The target was the septum formation inhibitor MinC C-terminal domain-containing protein from Helicobacter.

Target sequence: MLEARQKNLRAFVISQGNQEEIIKYIEQNHILLRSFLLIFSAGLLNEEIKQLLCQKELNFVEENPNNPLKISNSKTNTNAIEEIRIDNTSKAQETKQETYKTKIISRTIRSGEEIISLGDLSVFGQVNSGAFLQSEGNLQIFGASMGDILCNGEYLILNAFEGGNVIFGGEIIEREKLLDKKAKKIYKKDEKIIIEEL

Starting minibinder sequence: GRRRRRLRRLFRRIFRFIRQAFRRSGRPIPREVRRQLRKAYRFVRQNPGNRDRAAALALWVLFRLLQKELPDEDVLDELLRIRAEFLQ

Co-folded model of the target and the binder:
């Protein structure tokens, strides 16, 4: 059965730029942009840019030149807030909460790779220095981990931390708390980050 | 050197935004915000080999905290604007 409803959302508008500029901006800022619907003015997207946006798990739409969106800045002290209606058939639509599929990687994640999961992420392998992993769900790394990690789930499992930067629960985790050889479960309890030996 | 001066300038700009935003809200800067800002600066400084990612991660941490503390501010828009100046 079809379900549709009106919603308010935060959007980030990209109104001009050539392909090189747009690709560079996405590559540099995708970690920060993922919280927004990206609205591109008509004519800015091509297949290469769309592939990058999908690879980085970003939400996006292209403005219809025949029915341009009415957008205002919400920073002012007035409540001139305009709702942006997104077509349910849009590729980058806002939907009800969904359960995202667990991403499972059973190999070494190499330097320069960026793995992004909108759900849980489980790594049955090594994470090399220079790699980046972001999970919006729980994250488990069973091999040696030397890469950078951003985990927004309820817990993070590090079986063999050997280096790299760890962000969990909106906080930078101090490396000296992770540098023994023991497996760790990292989670939040009563607004406090707990690092527990397994 | 030149990279350290740019990093200090970036975080000075972020701090100026934070100070002005809390002033607008009639509140002093919370101790936790000051602590996290110092931690973020140290974090980026200690990662010279991948400065761009370290800065993005640090800004993400600050965005989460600041948006919670300053719900009426367009925190991410401002942080991205500041970051763009640093990346030029």
């Amino acid at each position: 059965m079809l379900e549709a409803r009106q919603k308010n959302l935060r959007a980030f508008v990209i109104s001009q730029g050539n392909q090189e500029e747009i690709i560079k901006y996405i590559e540099q800022n995708h970690i920060l942009l993922r919280s927004f619907l990206l609205i591109f003015s008509a004519g800015l997207l091509n297949e290469e840019i769309k592939q990058l946006l999908c690879q980085k798990e970003l939400n996006f739409v292209e403005e219809n030149p025949n029915n341009p969106l009415k957008i205002s800045n919400s920073k002012t002290n007035t409540n001139a807030i305009e709702e942006i209606r997104i077509d349910n058939t849009s590729k980058a639509q806002e939907t009800k909460q969904e359960t995202y599929k667990t991403k499972i990687i059973s190999r070494t994640i190499r330097s320069g790779e960026e793995i992004i999961s909108l759900g849980d992420l489980s790594v049955f392998g090594q994470v090399n220095s220079g790699a980046f992993l972001q999970s919006e769900g729980n994250l488990q790394i069973f091999g040696a981990s030397m890469g950078d990690i951003l985990c927004n789930g309820e817990y993070l499992i590090l079986n063999a931390f050997e280096g790299g930067n760890v962000i969990f629960g909106g906080e930078i985790i101090e490396r000296e708390k992770l540098l023994d050889k023991k497996a760790k479960k990292i989670y939040k309890k009563d607004e406090k980050i707990i690092i527990e030996e397994l | 050197g030149r990279r350290r001066r740019r990093l200090r300038r970036l975080f000075r700009r972020i701090f100026r935004f934070i100070r002005q935003a809390f002033r607008r809200s009639g509140r002093p800067i919370p101790r936790e915000v000051r602590r996290q800002l110092r931690k973020a600066y140290r974090f980026v400084r200690q990662n010279p080999g991948n400065r761009d990612r370290a800065a993005a991660l640090a800004l993400w941490v600050l965005f989460r905290l600041l948006q919670k503390e300053l719900p009426d501010e367009d925190v991410l828009d401002e942080l991205l604007r500041i970051r763009a100046e640093f990346l030029q």

All structures and binding outcomes here came from computation, not measurement.

## Trial 1: K39V/F43N

Binding was modelled for K39V/F43N, and the result was a large loss relative to the parent sequence, here the starting design. Binder Lys39 had hydrogen-bonded to the backbone of target Ile172, while binder Phe43 lay against target Asn165 and Ile172. The variant had no reliable placement, possibly because valine lacks lysine's polar tip and asparagine offers little hydrophobic surface.

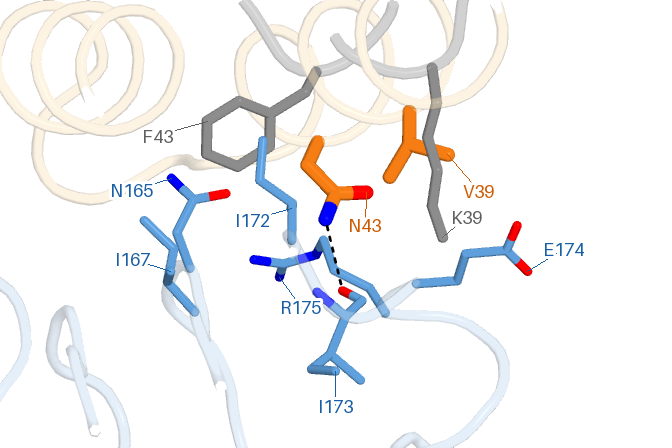
K39V/F43N near target Asn165, Ile172 and Glu174, with old side chains gray, new ones orange and target residues blue. The close-ups each come from a single predicted structure, whose polar contacts are dashed; the text goes by what most predictions agree on, which may be fewer bonds.

## Trial 2: K39I/L59F

Against K39I/L59F, the parent sequence remained by far the better predicted binder. Isoleucine removed the binder's Lys39 amine, and phenylalanine added bulk where binder Leu59 had met target Leu32. No dependable complex emerged, and either mutation could have been responsible.

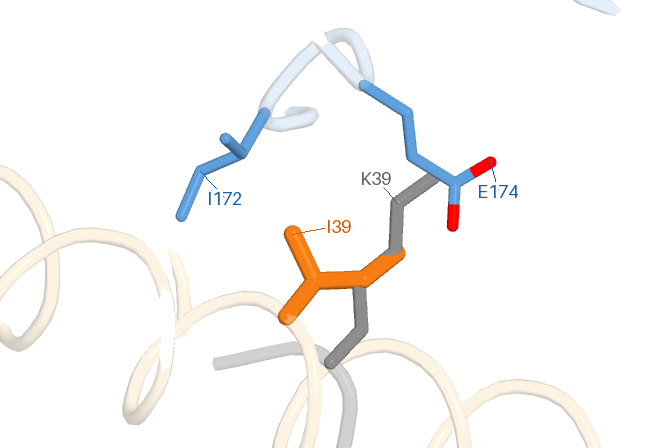
K39I beside target Ile172 and Glu174.

## Trial 3: F43L/D77E

F43L/D77E was predicted to favor complex formation and was carried forward. Binder Leu43 kept the contacts with target Asn165 and Ile172, while binder Glu77, like the aspartate, only grazed target Phe12. Binder Leu57 and Val61 gained packing against target Asp148 and Ile172, respectively. The smaller leucine may have let the neighboring helix settle closer, although neither mutation was tested alone.

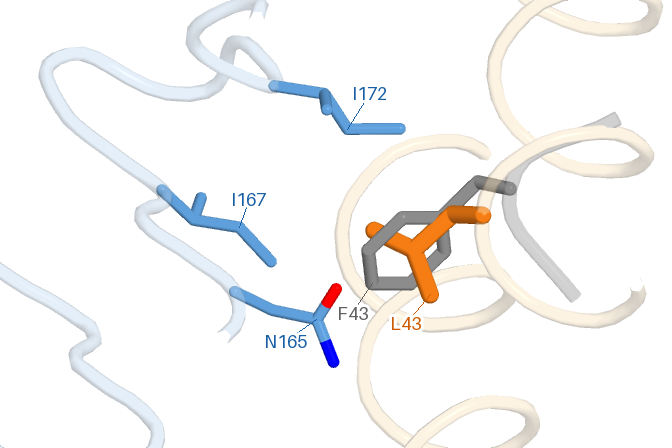
F43L beside target Asn165, Ile167 and Ile172.

## Trial 4: R27K/F63Y/R83A

Computed binding after R27K/F63Y/R83A was far worse than that of the parent sequence. In the binder, Arg27 had made no lasting contact, Phe63 had rested on target Phe36, and Arg83 had hydrogen-bonded to target Asn29 and the Gln28 backbone. Alanine cannot supply those bonds, a plausible cost, but the variant's position was too uncertain to confirm it.

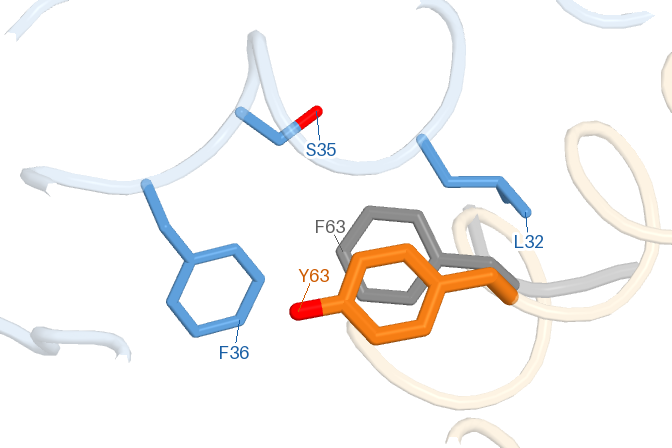
F63Y, overlaid on the parent's pose, near target Leu32, Ser35 and Phe36.

## Trial 5: L57W/L76R

The prediction for L57W/L76R: probably a much worse binder. Binder Leu57 had nestled among target Ile31, Phe132, Asp148, Leu150 and Ile167, and binder Leu76 against target Leu32 and Phe36. No convincing arrangement was found. Tryptophan may have crowded the first site, while arginine brought charge to a hydrophobic patch.

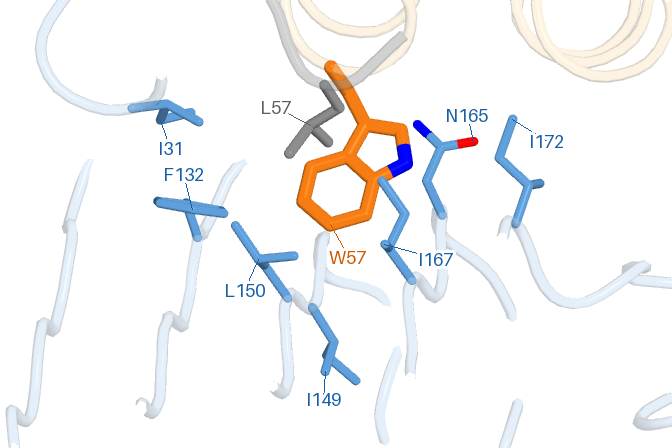
L57W, overlaid on the parent's pose, among target Ile31, Phe132, Leu150 and Ile167.

## Trial 6: N47R/L76F

Binding was modelled for N47R/L76F, and the result was approximate parity with the parent sequence, which was retained. Binder Phe76 kept leucine's partners and added target Phe12, Leu33 and Ile81. Binder position 47 traded a hydrogen bond to target Asn165 for contact with the similarly charged target Arg175. These effects may have cancelled.

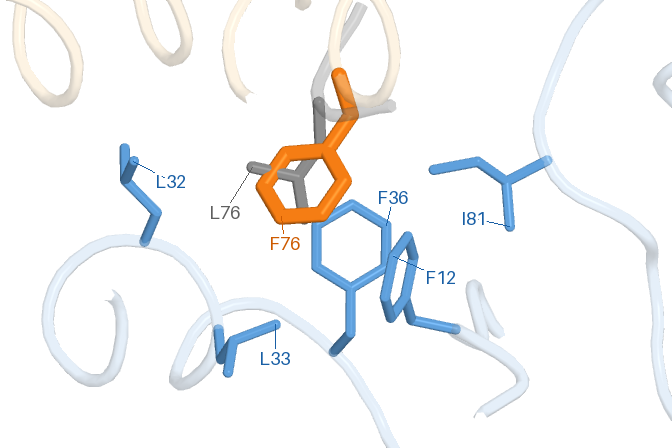
L76F among target Phe12, Leu32, Leu33, Phe36 and Ile81.

## Trial 7: A40R/E77K

Against A40R/E77K, the parent sequence was expected to bind much better. Binder Ala40 and Glu77 had only brushed target Ile172 and Phe12, respectively, and the variant could not be placed reliably. Such light contacts explained little, though arginine's bulk or the charge reversal might have mattered.

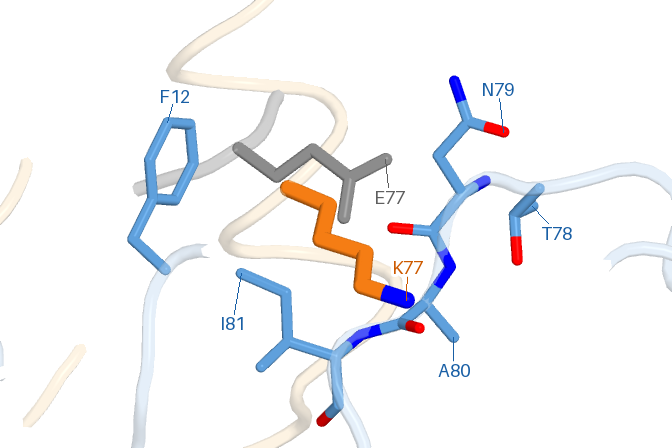
E77K, overlaid on the parent's pose, near target Phe12 and Ile81.

## Trial 8: K39V/E77H

K39V/E77H was predicted to strongly disfavor complex formation. Binder Lys39 had lain along target Ile172 and Glu174, bonding to the former's backbone, whereas binder Glu77 contributed little contact. As with the earlier Lys39 replacements, no clear binding mode emerged, suggesting a role for the lysine without isolating it.

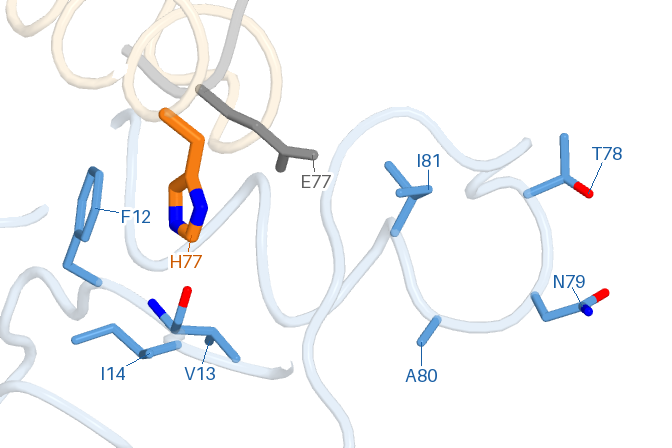
E77H near target Phe12, Ile14 and Ile81.

## Trial 9: R53T/E77R

Predicted binding after R53T/E77R fell far below that of the parent sequence. Binder Arg53 had formed salt bridges with target Glu114 and Asp148, bonded to the target's Gly130 backbone and leaned on its Phe132. Short, neutral threonine probably could not replace this network. The complex was unresolved, and reversing the charge at binder position 77 may also have contributed.

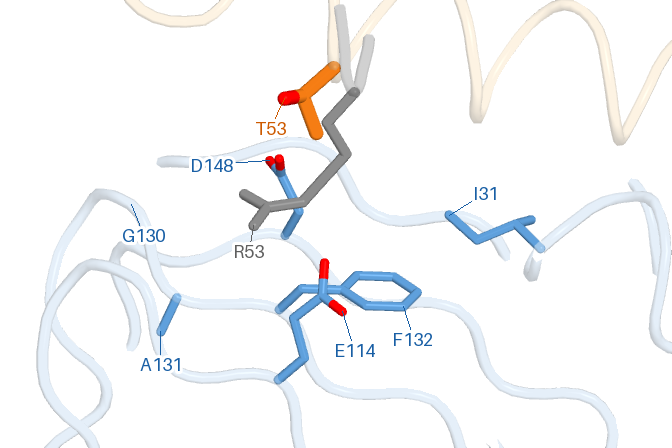
R53T, overlaid on the parent's pose, near target Glu114, Phe132 and Asp148.

## Trial 10: P71Q/R81L/R83T

The computed verdict on P71Q/R81L/R83T: probably a far weaker binder. Binder positions 71 and 81 had no persistent contacts before or after, but Thr83 lost arginine's hydrogen bonds to target Gln28 and Asn29. Binder Leu76 also left target Leu32 and Phe36, and binder Leu80 left target Asn29. The binder's fourth helix seemed to loosen, despite new polar contacts elsewhere.

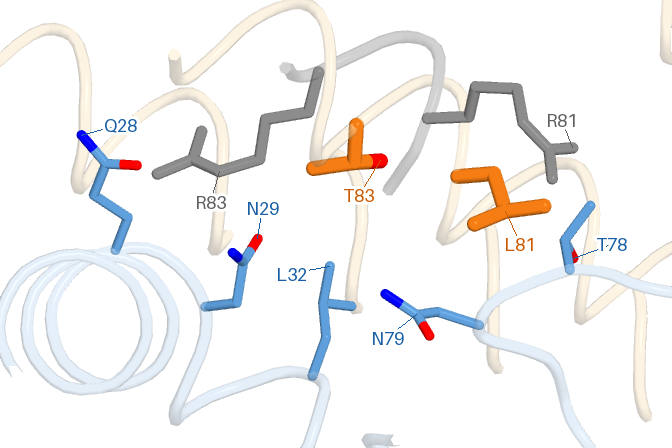
R81L/R83T with target Gln28, Asn29, Leu32, Thr78 and Asn79.

## Trial 11: E77S/L80S/L87I

Binding was computed for E77S/L80S/L87I, giving a large loss relative to the parent sequence. Binder Leu80 had covered target Phe12, Asn29 and Leu32, and binder Leu87 had touched target Gln28. Small, polar Ser80 probably suited its largely hydrophobic site poorly, but without a trustworthy structure or separate mutations, the cause stayed open.

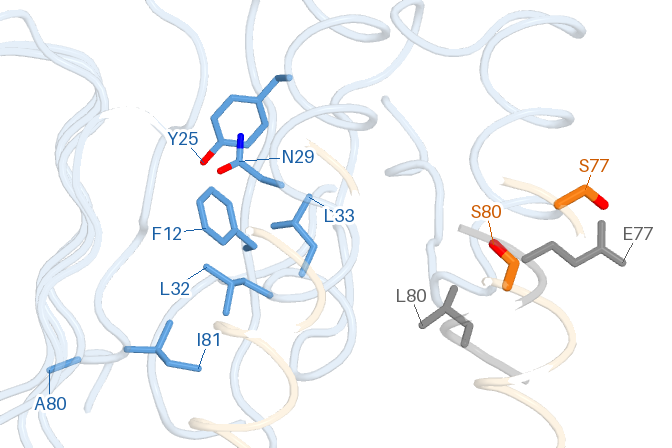
E77S/L80S near target Phe12, Tyr25, Asn29 and Leu32.

## Trial 12: R42Y/L57N/Q67S

Against R42Y/L57N/Q67S, the parent sequence kept a wide lead in predicted binding. Binder Arg42 had formed a salt bridge with target Glu174, and binder Gln67 had contacted target Arg10. The variant found no well-defined position. Losing that charge, or putting polar asparagine into the mostly nonpolar site of binder Leu57, could have been costly.

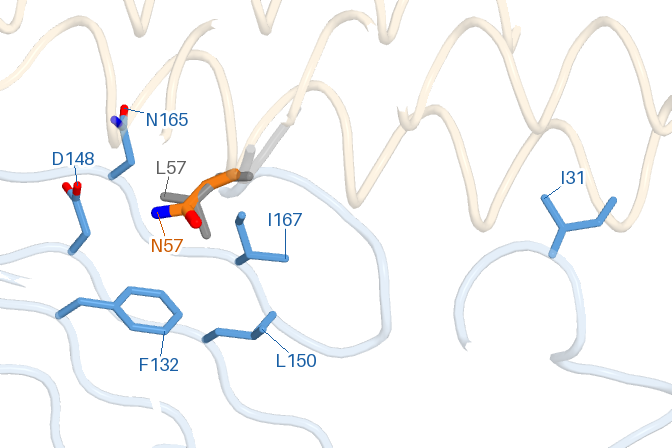
L57N among target Ile31, Phe132, Leu150 and Ile167.

## Trial 13: P71I/E73D/L76F

P71I/E73D/L76F was expected to disfavor complex formation heavily. Binder loop residues Pro71 and Glu73 had lacked stable target contacts, and L76F had been tolerated alongside N47R. The old contacts therefore did not explain the loss, and the new ones could not be determined.

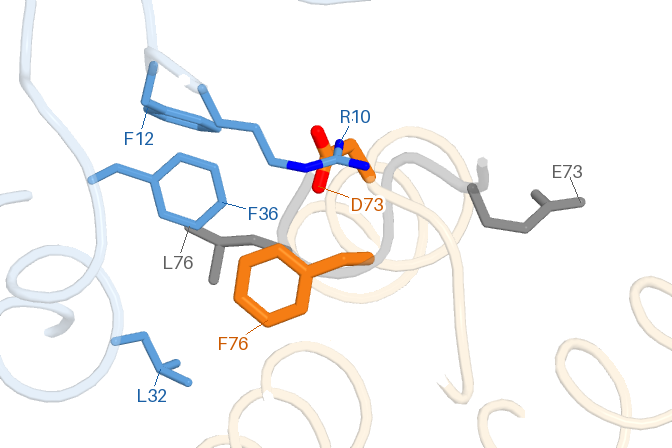
E73D/L76F, overlaid on the parent's pose, near target Arg10, Phe12, Leu32 and Phe36.

## Trial 14: L57Y/E77L

Modelled binding after L57Y/E77L was much poorer than that of the parent sequence, with no credible bound structure. Tyrosine, like tryptophan, may have been too large for the site beside target Leu150 and Ile167. However, every variant replacing binder Glu77 had also fared badly, so neither mutation could be singled out.

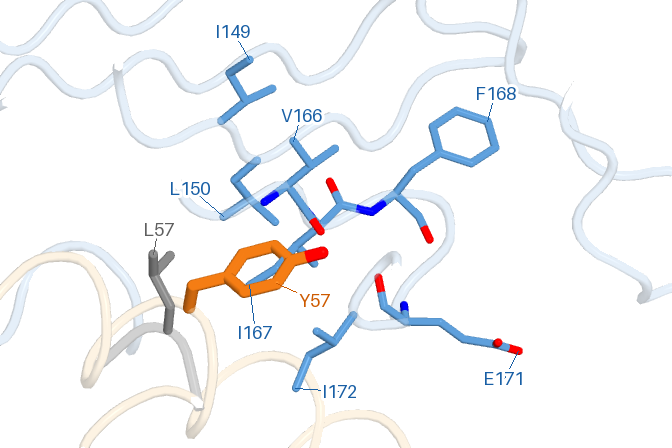
L57Y, overlaid on the parent's pose, near target Leu150, Ile167 and Ile172.

## Trial 15: A56Q/W60Y

The prediction for A56Q/W60Y: probably a better binder, and it became the parent sequence. Binder Ala56 had scarcely reached target Ile31 and Leu32, whereas Gln56 hydrogen-bonded to the target backbone at Glu27, Gln28, His30 and Ile31. Glutamine's amide both donates and accepts hydrogen bonds, which suits exposed backbone.

Binder Tyr60 packed less widely than tryptophan but kept target Ile31 and Leu150 and hydrogen-bonded to target Asn152, as binder Arg64 now did too. Binder Lys39 took over from Arg42 in the salt bridge to target Glu174. The added hydrogen bonds plausibly outweighed the lost packing, with credit belonging to the pair.

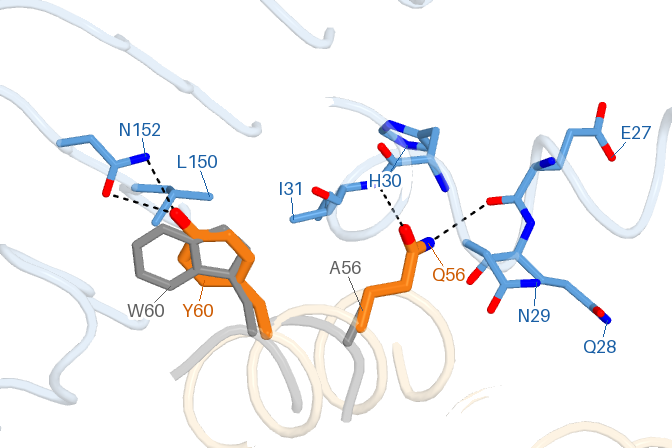
A56Q/W60Y with target Glu27 through Ile31, Leu150 and Asn152.

## Trial 16: Q56G/Y60E

Binding was modelled for Q56G/Y60E, and the result was a steep loss relative to the parent sequence. Binder Gly56 lost the bonds to the target backbone, and binder Glu60 retained only target Ile31. The binder's Arg64 hydrogen bond and Lys39 salt bridge also disappeared, consistent with this polar network having mattered.

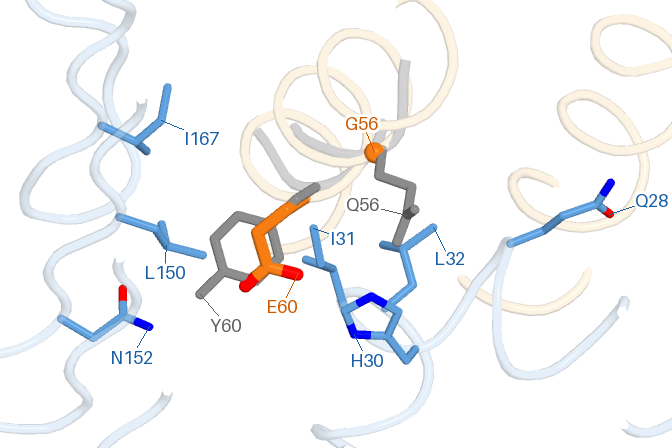
Q56G/Y60E near target Gln28, Ile31, Leu150 and Asn152.

## Trial 17: F63Y/L76A/L80I

With F63Y/L76A/L80I, the parent sequence was outperformed in predicted binding, and the mutations were kept. Binder Tyr63 reached target Leu32 as well as Phe36. Binder Ala76, though small, still touched target Phe12, Leu32 and Phe36, while binder Ile80 added target Tyr25 and Leu32. Binder Leu59 lost target Leu32, and binder Arg83 its bond to target Asn29. Together, the mutations may have improved the fit over this hydrophobic patch.

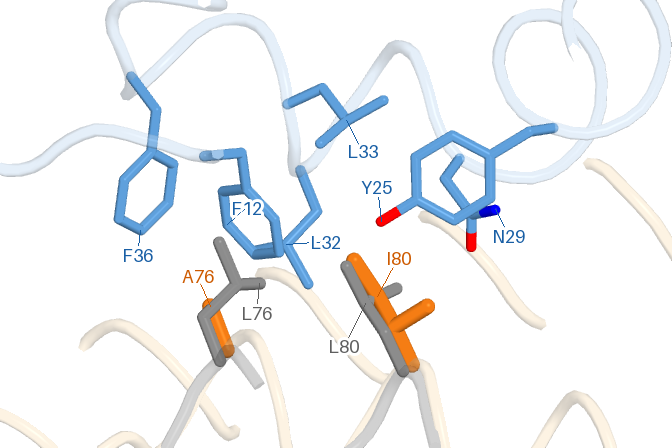
L76A/L80I among target Phe12, Tyr25, Leu32 and Phe36.

## What the target wanted

The best design came from trial 17, combined F43L/A56Q/W60Y/F63Y/L76A/D77E/L80I, and was predicted to bind far better than the start.

Final sequence: GRRRRRLRRLFRRIFRFIRQAFRRSGRPIPREVRRQLRKAYRLVRQNPGNRDRAAQLALYVLYRLLQKELPDEDVAEELIRIRAEFLQ

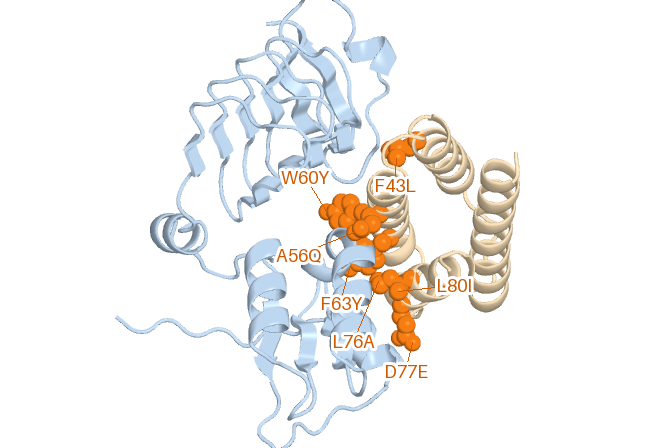
The final complex, with the target pale blue, the binder pale orange and side chains differing from the start as orange spheres.

Because mutations always came in groups, each positional preference remained an inference. The predictions favored medium-sized aliphatic side chains at binder positions 43, 57 and 61, over the target surface around Leu150, Ile167 and Ile172. The target's Phe12, Leu32 and Phe36 patch suited binder Tyr63, Ile80 and a nonpolar residue at 76, whose acceptable size seemed to depend on context.

Around this packing, they favored positive binder residues facing target acids: Arg53 at Glu114 and Asp148, and Lys39 at Glu174. They also favored hydrogen bonds from binder Gln56 and Arg83 to the target backbone around Gln28, and from binder Tyr60 and Arg64 to target Asn152.

The predictions disfavored variants that shortened binder Lys39, Arg53 or Arg83, put aromatic or polar residues at 57, introduced Arg76 or Ser80, or removed Gln56 and Tyr60 together. Variants replacing binder Glu77 with a nonacidic residue also fared poorly, although its light contact offered no clear reason.